The starting design is an 84-residue helical minibinder set against an 8-oxo-dGTP diphosphatase from Vibrio. All structures and binding outcomes here come from computation, and none has been measured.

Target sequence: MKHLSMAVVIRDGKVLIQERHRNTQGMIMEFPGGEVGSNESGTDAAIRELHEETHLSGLSHVATYSDINEYGGRIYYVVLHAGESAQPVAHSEERQQTFHWMTAEEIPTHDFYKADVNFIQQHLNKHLCRELKELA

Starting design: QYRRRFLELAREYRERLEEAGASEEEAAARFQEAMFLYEQSQGNFKLLYEHLEAAANRLPSPAEKAVAREFVEETRRAMEEAQQ

Modelled complex:
């Protein structure tokens, strides 16, 4: 059974979204992430995968959420806060990937996998709103 | 601090399940289950202990159940110690 972990990177009220071409599915919107190692926590996996895909590191861990996806597999959503100057660097130009910083309103949820949409709807806004509350 | 300590305990739990007769695949599955339940609890350690006990009760042998119950007690002790 496959276990997945996604990095939910927040910078200044926006979340990092990866636009990626997948040969069998066309262009997909998703969080950076990948498979959880056999002896690895979901939180550690998301941090590792984020660095591999974007070169981002040293972010502050805020929360980890867990869920069961539509295929019965376990999935984690690991919320990380980035500094204002954080910029993702694509690992390889061969992987037609583009990074976007999006507000909650800009997120095109119909272009995401269903489990990601569930996380976005249930948890993401409070982490974007939390930053606004802290500033007030 | 809590997650790192729990991860250590869960890795030991995996090893002891193998010693008690679980296959490598079964022990790895129990480890991943424990980590999933930890994150589902969202810091509610009472809920974590209840879920871990329920998982322990589903194990197939008395030897594996004993290992899992020890894991639950070690977890309770470790979380209480970290609060001091």
């Amino acid at each position: 059974m496959k276990h997945l972990s996604m990095a939910v990177v927040i910078r200044d009220g926006k979340v990092l979204i990866q636009e990626r071409h997948r040969n069998t599915q066309g262009m997909i919107m998703e969080f950076p992430g990948g498979e959880v190692g056999s002896n690895e926590s979901g939180t550690d996996a998301a941090i590792r995968e984020l660095h591999e895909e974007t070169h981002l590191s040293g972010l502050s861990h805020v929360a980890t959420y867990s869920d069961i996806n539509e295929y019965g597999g376990r999935i984690y959503y690991v919320v990380l806060h980035a500094g204002e100057s954080a910029q993702p660097v694509a690992h390889s130009e061969e992987r037609q990937q583009t990074f976007h910083w999006m507000t909650a309103e800009e997120i095109p949820t119909h272009d995401f996998y269903k489990a990601d949409v569930n996380f976005i709807q249930q948890h993401l806004n409070k982490h974007l709103c939390r930053e606004l509350k802290e500033l007030a | 601090q809590y997650r790192r300590r729990f991860l250590e305990l869960a890795r030991e739990y995996r090893e002891r399940l193998e010693e008690a007769g679980a296959s490598e695949e079964e022990a790895a599955a129990r480890f991943q289950e424990a980590m999933f339940l930890y994150e589902q609890s969202q810091g509610n350690f009472k809920l974590l202990y209840e879920h871990l006990e329920a998982a322990a009760n589903r194990l197939p042998s008395p030897a594996e159940k004993a290992v899992a119950r020890e894991f639950v007690e070690e977890t309770r002790r470790a979380m209480e110690e970290a609060q001091q």

The binder's first helix lies beside a target loop, with Arg11 and Arg14 hydrogen bonding to its Ser38–Asn39 stretch, while Arg3 rests on the target's helical Thr43. From the second helix, Phe31 packs on target Asn39, and Gln32 meets target His3 and the backbone of Gly37 and Ser38. Farther along, binder Phe36 and Glu39 cover a patch of target strands around Tyr76, and Gln42, in the following loop, bonds to the backbone of target Thr64.

Each mutant is compared with the parent sequence, meaning the best design so far. Replacements are always in the binder.

What does p.Leu7Pro/p.Gln32Ser/p.Glu39Asp do to the starting design?

Result: A large predicted loss, with no reliable placement on the target. Serine may be too short for Gln32's bonds to the target loop, and aspartate shortens a side chain that lay on target Thr64 and Tyr76. Leu7 only grazed the target, but proline there could disrupt the first helix.

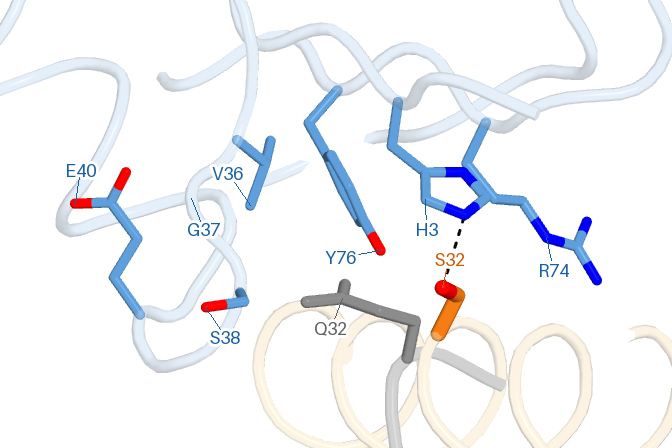
Close-up of p.Gln32Ser near target His3, Gly37 and Ser38, with the old side chain gray, the new one orange and target residues blue. In every panel, a dashed line is a polar contact in that particular model; the text follows the consensus of the predictions, so the two can differ.

How does p.Ala28Val/p.Ala29Leu/p.Arg30Gly fare?

Result: Predicted binding is improved, and this becomes the parent sequence. The two alanines in the second helix offered little contact, whereas Val28 packs on target Ser38 and Leu29 on His3 and Arg74. Larger nonpolar side chains plausibly fill spare room. Position 30 has no steady contact before or after. The pose also shifts: binder Glu25 reaches target Met1, and Gln32 trades its Gly37 bond for contact with Tyr76, while Arg3 and Arg11 lose packing.

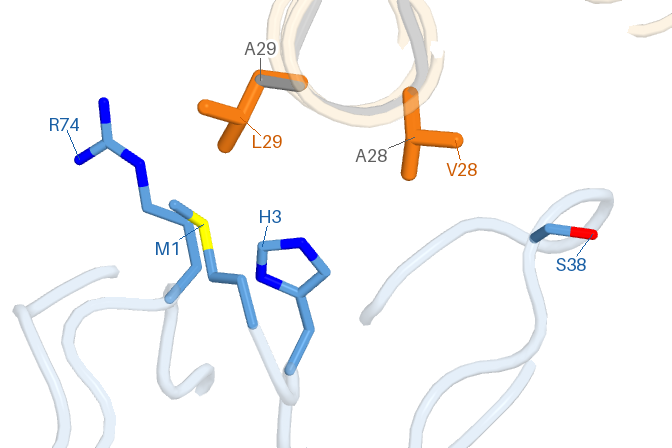
p.Ala28Val and p.Ala29Leu beside target His3, Ser38 and Arg74, with the old binder laid onto the new pose.

What follows from p.Phe31Tyr/p.Gln32Arg/p.Gln40Tyr?

Result: The mutant comes out far behind in the prediction and finds no dependable pose. Phe31 packed on target Asn39 and Glu40, Gln32 lay against His3 and Tyr76, and Gln40 bonded to the Thr64 backbone. All three side chains grow, so crowding is a possible cause.

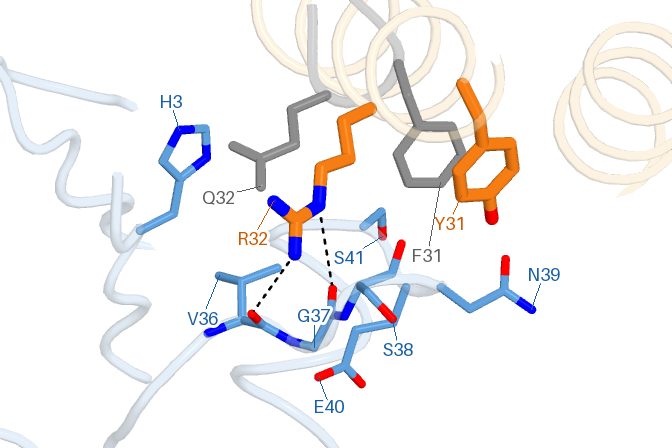
p.Gln32Arg and p.Phe31Tyr with target His3 and the loop from Val36 to Ser41.

What is the effect of p.Arg14Lys/p.Glu39Asp?

Result: A predicted gain, and both replacements are carried forward. Each keeps its charge on a smaller side chain. Lys14 retains the hydrogen bond to target Asn39 but not the one to the Ser38 backbone. Asp39 keeps glutamate's bond to target Thr43, giving up the packing there and the bond to Thr64. Binder Gln42 gains a backbone bond to target Val62, while Gln32 stops packing on Tyr76 and Gln40 lets go of Thr64.

These contacts do not readily explain the gain. Since Asp39 also appeared in the first mutant, a replacement evidently cannot be judged apart from its companions and its parent sequence.

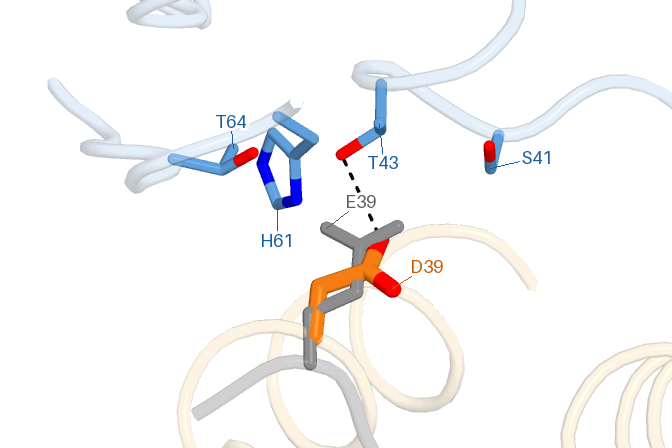
p.Glu39Asp among target Ser41, Thr43, His61 and Thr64.

How does p.Glu25Asn/p.Leu29Asp/p.Phe36Met compare?

Result: It is predicted to weaken binding greatly. Asn25 rests more fully on target Met1, Asp29 forms a salt bridge with Arg74, and binder Gln32 picks up loop contacts. However, Met36 only brushes target Ser66 and Tyr76, where phenylalanine also covered Thr64 and Tyr65, and Val28 leaves Ser38. The new contacts may not make up for losing a flat ring against the strands.

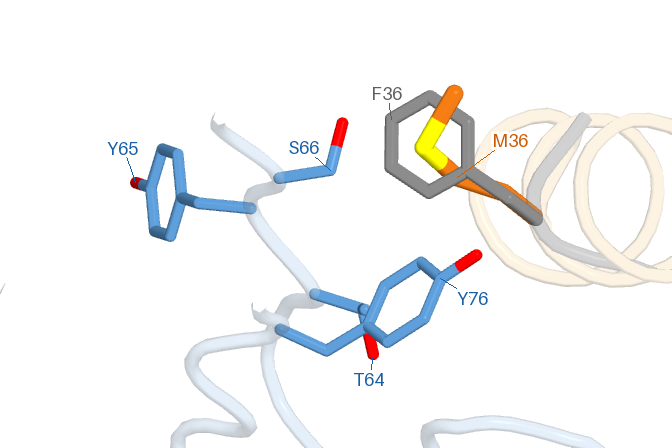
p.Phe36Met facing target Thr64, Tyr65, Ser66 and Tyr76.

What happens with p.Arg3Asn/p.Glu25Val/p.Gln42Gly?

Result: Predicted binding is sharply reduced, and the pose becomes uncertain. In the parent sequence, Arg3 bonds to target Ser41 and pairs with Asp44, a salt bridge that neutral asparagine cannot make. Glycine removes the side chain that reached the target's Val62 backbone. Glu25 had only a marginal contact with Met1.

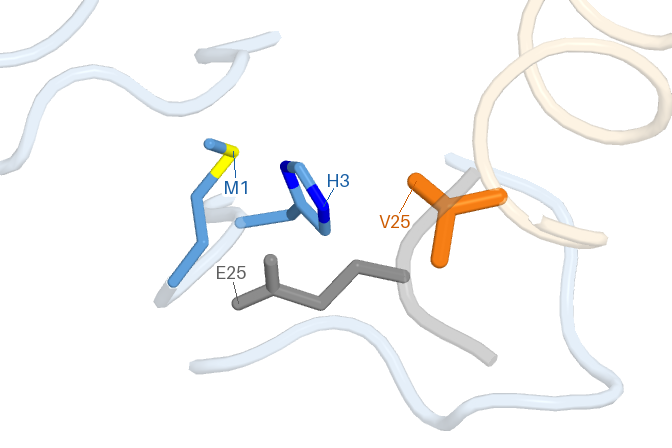
p.Glu25Val near target Met1 and His3, with the mutant laid onto the earlier pose.

Where does p.Arg11Gln/p.Glu25Asn/p.Phe36Leu stand?

Result: Far behind in the prediction, without a credible docking position. Glutamine may not reach the target Asn39 backbone as Arg11 did, and leucine lacks the broad face that Phe36 laid on the strands. Position 25 was only at the fringe of the interface.

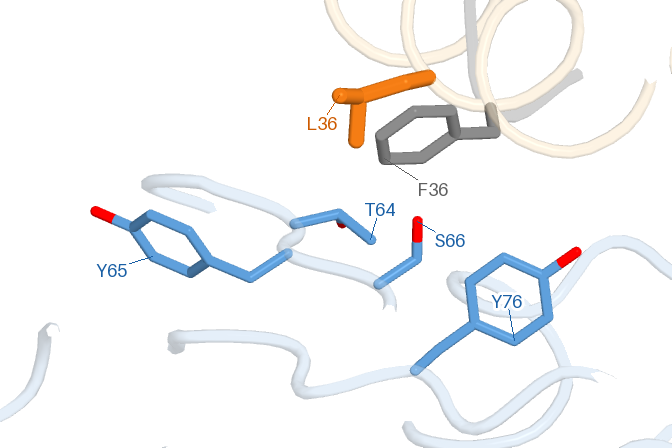
p.Phe36Leu beside target Thr64 to Ser66 and Tyr76.

What comes of p.Glu25Asp/p.Gln32His/p.Gln40Asn?

Result: This mutant comes out ahead in the prediction and takes over as the parent sequence. Gln32 had been packing only on target His3. His32 adds packing on Val36 and Ser38 and hydrogen bonds to the backbone of Gly37 and Glu40. A compact ring with polar nitrogens seems well suited to a loop with exposed backbone.

Binder Leu29 also settles on target Arg74, and Phe31 on Ser38. Asp25 and Asn40 merely skim target Met1 and Thr64, so histidine is the likeliest contributor, though it is not tested alone.

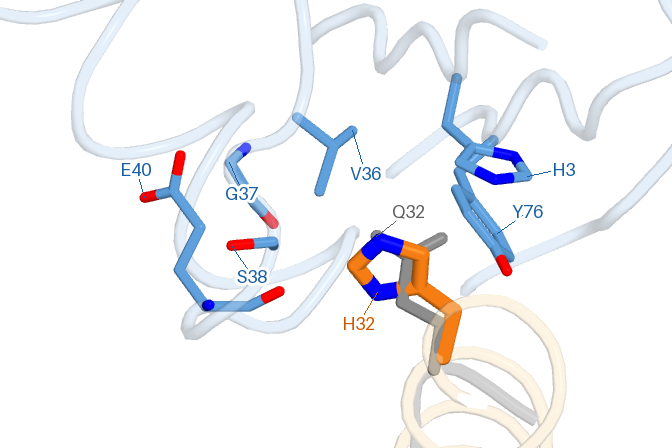
p.Gln32His with target His3, Val36, Gly37, Ser38 and Glu40.

What does p.Lys14Arg/p.Glu33Gln/p.Asn40Leu bring?

Result: A steep predicted loss, with no settled pose. Lys14 now bonds to both target Asn39 and the Ser38 backbone, but arginine did the same in earlier designs. Glu33 and Asn40 had only faint contact with target Tyr76 and Thr64. The contacts leave this outcome unexplained.

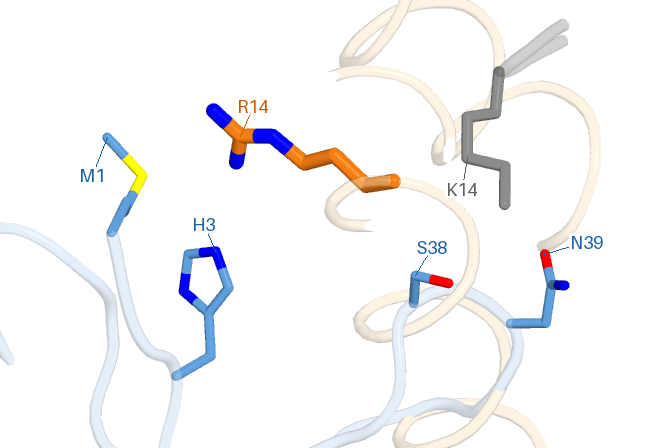
p.Lys14Arg near target Ser38 and Asn39, with the mutant laid onto the earlier pose.

How does the model treat p.Phe31Tyr/p.His32Phe/p.Asp39Asn?

Result: Predicted binding is greatly reduced, and no trustworthy complex emerges. Phenylalanine keeps a ring at position 32 but lacks the nitrogens for bonding to the target backbone. Tyrosine adds a hydroxyl where Phe31 lay against the loop, and asparagine removes the charge from the binder's partner for target Thr43. Any of these could matter.

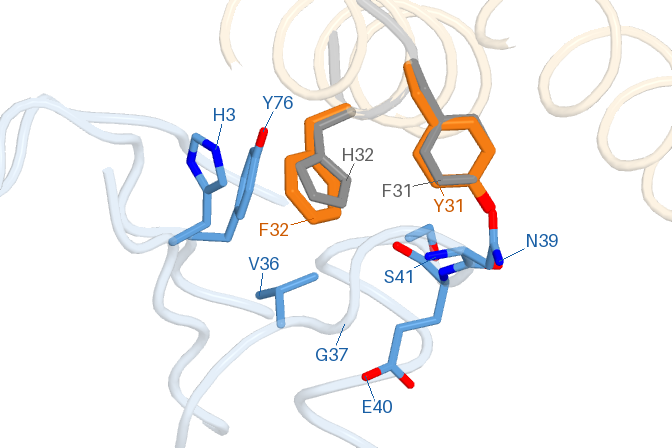
p.His32Phe and p.Phe31Tyr near target His3, Gly37, Asn39 and Glu40, with the mutant laid onto the earlier pose.

What about p.Arg3His/p.Phe31Met/p.Met35Phe?

Result: The prediction puts it far behind, with its placement in doubt. Histidine is short and mostly uncharged, a poor stand-in for Arg3 opposite target Asp44. The other replacements take a ring away from target Ser38–Glu40 and put one where flexible Met35 packed on Ser41, which may spoil the fit along the loop.

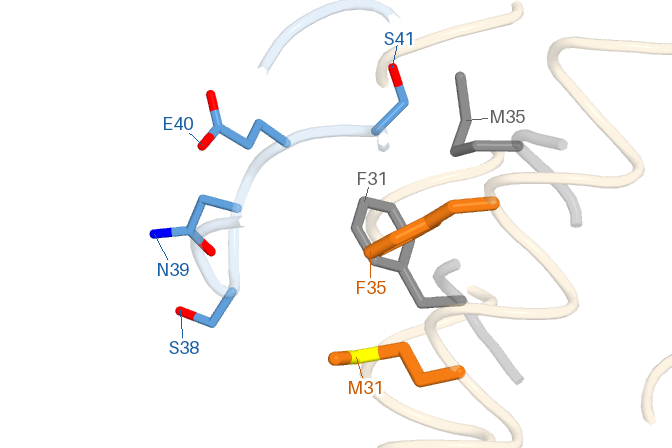
p.Phe31Met and p.Met35Phe along target Ser38 to Ser41.

What changes with p.Lys14Ala/p.Glu33Gly?

Result: The pair is predicted to weaken binding severely, leaving no convincing pose. Alanine cannot make lysine's hydrogen bonds to target Ser38 and Asn39. Glu33 hardly met target Tyr76, but a second glycine close to binder Gly30 could loosen the helix that carries most of the interface.

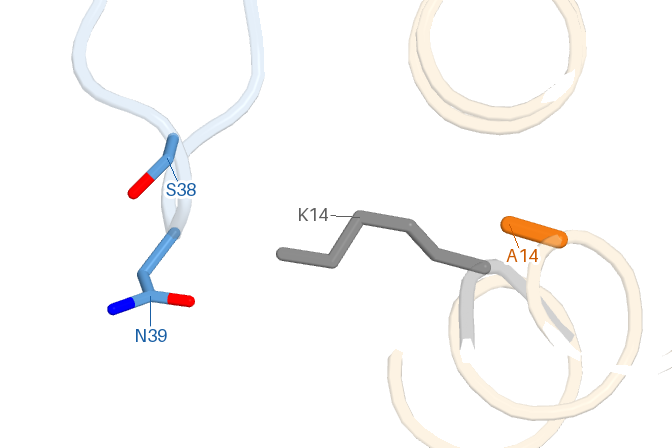
p.Lys14Ala opposite target Ser38 and Asn39.

How does p.Val28His/p.Met35Tyr turn out?

Result: A large predicted loss, and the binder cannot be placed with confidence. Val28 and Met35 packed on target Ser38 and Ser41, respectively. Both give way to rigid, more polar rings, which may be hard to accommodate against these small loop residues.

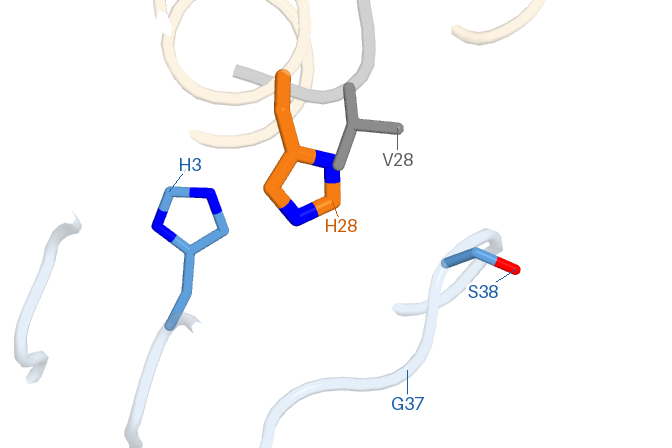
p.Val28His near target His3, Gly37 and Ser38.

What is predicted for p.Lys14Asp/p.His32Phe/p.Phe36Trp?

Result: Predicted binding is much reduced, with no reliable pose. Aspartate cannot donate a hydrogen bond to the target's Ser38 backbone as lysine can, and Phe32 again removes histidine's polar groups. Tryptophan stays aromatic but may be too large for Phe36's place on the strands.

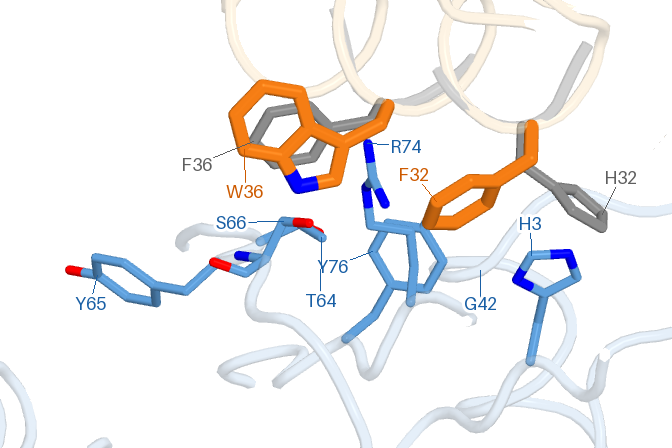
p.His32Phe and p.Phe36Trp near target His3, Thr64 and Tyr76, with the mutant laid onto the earlier pose.

What do p.Met35Ile/p.Gln42Asn do together?

Result: They bring a heavy predicted loss and an unresolved pose, although both look conservative. Isoleucine branches near the backbone and may not follow methionine's path to target Ser41. Asparagine keeps the amide of Gln42 but is a carbon shorter, perhaps too short for the target's Val62 backbone.

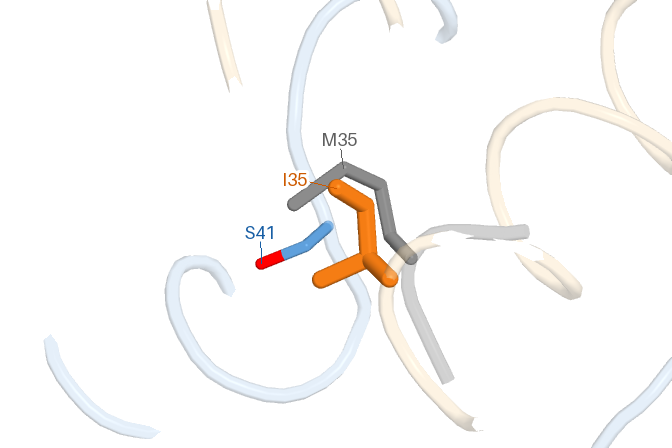
p.Met35Ile next to target Ser41.

How does p.His32Val/p.Phe36Thr/p.Gln42Met perform?

Result: It falls far behind in the prediction, and its position on the target is unclear. Small branched side chains replace the rings that met the target loop and strands, and methionine cannot donate Gln42's hydrogen bond to target Val62. Several anchors probably weaken at once.

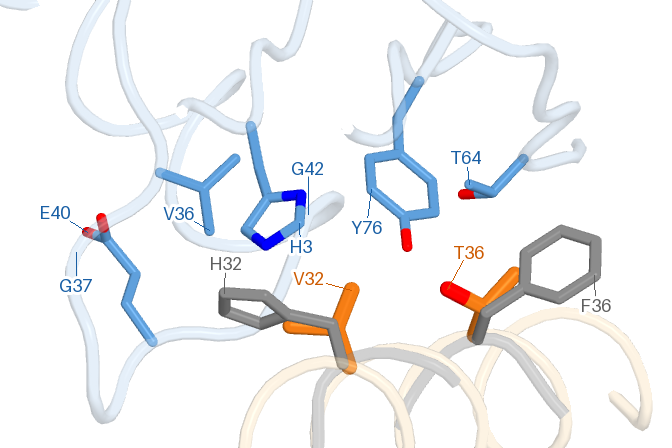
p.His32Val and p.Phe36Thr with target His3, Val36, Thr64 and Tyr76.

What is the outcome of p.Leu7Asn/p.Leu29Tyr/p.Phe31Lys?

Result: A major predicted loss, with no firm pose. Tyrosine adds bulk where Leu29 packed on target Arg74, and lysine puts a flexible, charged chain where Phe31 covered Ser38–Glu40. Leu7 had no steady target contact, so any effect there may act through the binder's own fold.

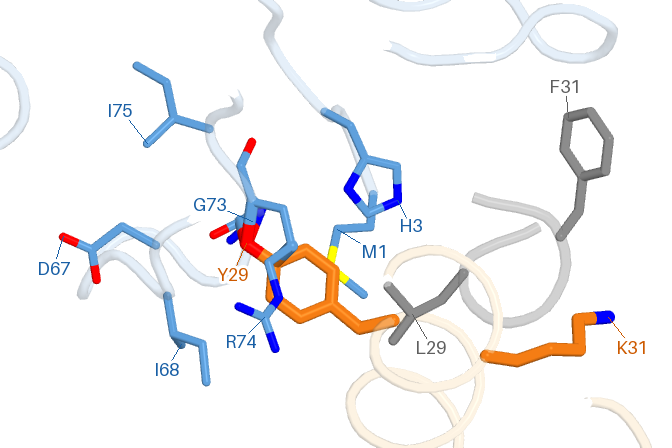
p.Leu29Tyr and p.Phe31Lys, with target residues including His3, Ile68 and Arg74.

What does p.Arg3Tyr/p.Leu29Glu do?

Result: It is predicted to weaken binding greatly. Tyr3 keeps the hydrogen bond to target Ser41 and packs on Thr43, but the salt bridge to Asp44 is gone. Glu29 swaps leucine's packing for a salt bridge with target Arg74.

Elsewhere, binder His32 loses its bond to target Glu40, Met35 leaves Ser41, and Phe36 trades Thr64 for Arg74, while Asp39 and Asn40 gain contacts with target Thr64 and Ser66. As with Asp29, the charge pair forms in a mutant that loses overall, perhaps because an exposed salt bridge is worth less than the fit given up.

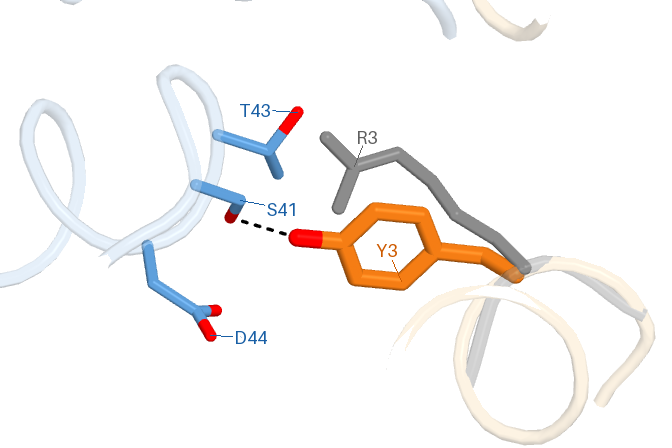
p.Arg3Tyr beside target Ser41, Thr43 and Asp44, with the old binder laid onto the new pose.

How does p.Arg3Phe/p.Asp25Ser/p.Leu29Arg fare?

Result: Predicted binding is strongly reduced, and no dependable pose is found. Phenylalanine can make neither of Arg3's polar links to target Ser41 and Asp44, and Arg29 would bring positive charge up to target Arg74. These seem likelier causes than the change at Asp25, which scarcely reached target Met1.

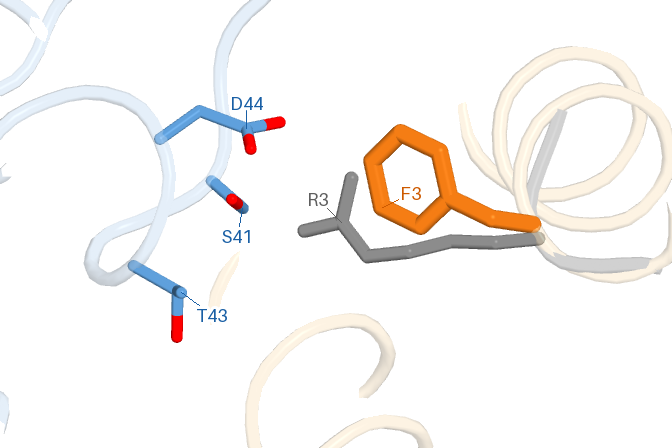
p.Arg3Phe near target Ser41, Thr43 and Asp44, with the mutant laid onto the earlier pose.

Which design is best overall?

It is the one carrying p.Arg14Lys/p.Glu25Asp/p.Ala28Val/p.Ala29Leu/p.Arg30Gly/p.Gln32His/p.Glu39Asp/p.Gln40Asn. It shows a large predicted gain over the starting design, with a confidently modelled interface.

Final sequence: QYRRRFLELAREYKERLEEAGASEDEAVLGFHEAMFLYDNSQGNFKLLYEHLEAAANRLPSPAEKAVAREFVEETRRAMEEAQQ

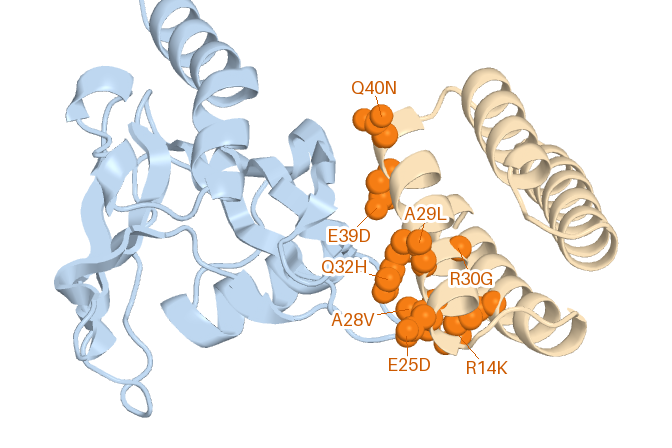
The whole final complex, with the target pale blue, the binder pale orange and side chains that differ from the start as orange spheres.

What does this target want from a binder?

The predictions favor a close fit along the target's Val36–Ser41 loop. Binder His32 supplies a ring that both packs and bonds to the backbone, flanked by nonpolar Val28, Phe31 and Met35. On the target strands, they favor phenylalanine at binder position 36, over Thr64–Ser66 and Tyr76, and leucine at 29, against Arg74.

Polar side chains hold the edges: binder Arg3 to target Ser41 and Asp44, Arg11 and Lys14 to the Ser38–Asn39 stretch, Asp39 to Thr43, and Gln42 to the Val62 backbone.

Every mutant changes several residues, so individual preferences remain inferences. With that limit, the predictions argue against replacing Phe31 or Phe36, removing His32's hydrogen bonding, putting rings or branching at position 35, dropping the positive charge at 3 or 14, shortening Gln42, or trading Leu29's packing for a charge.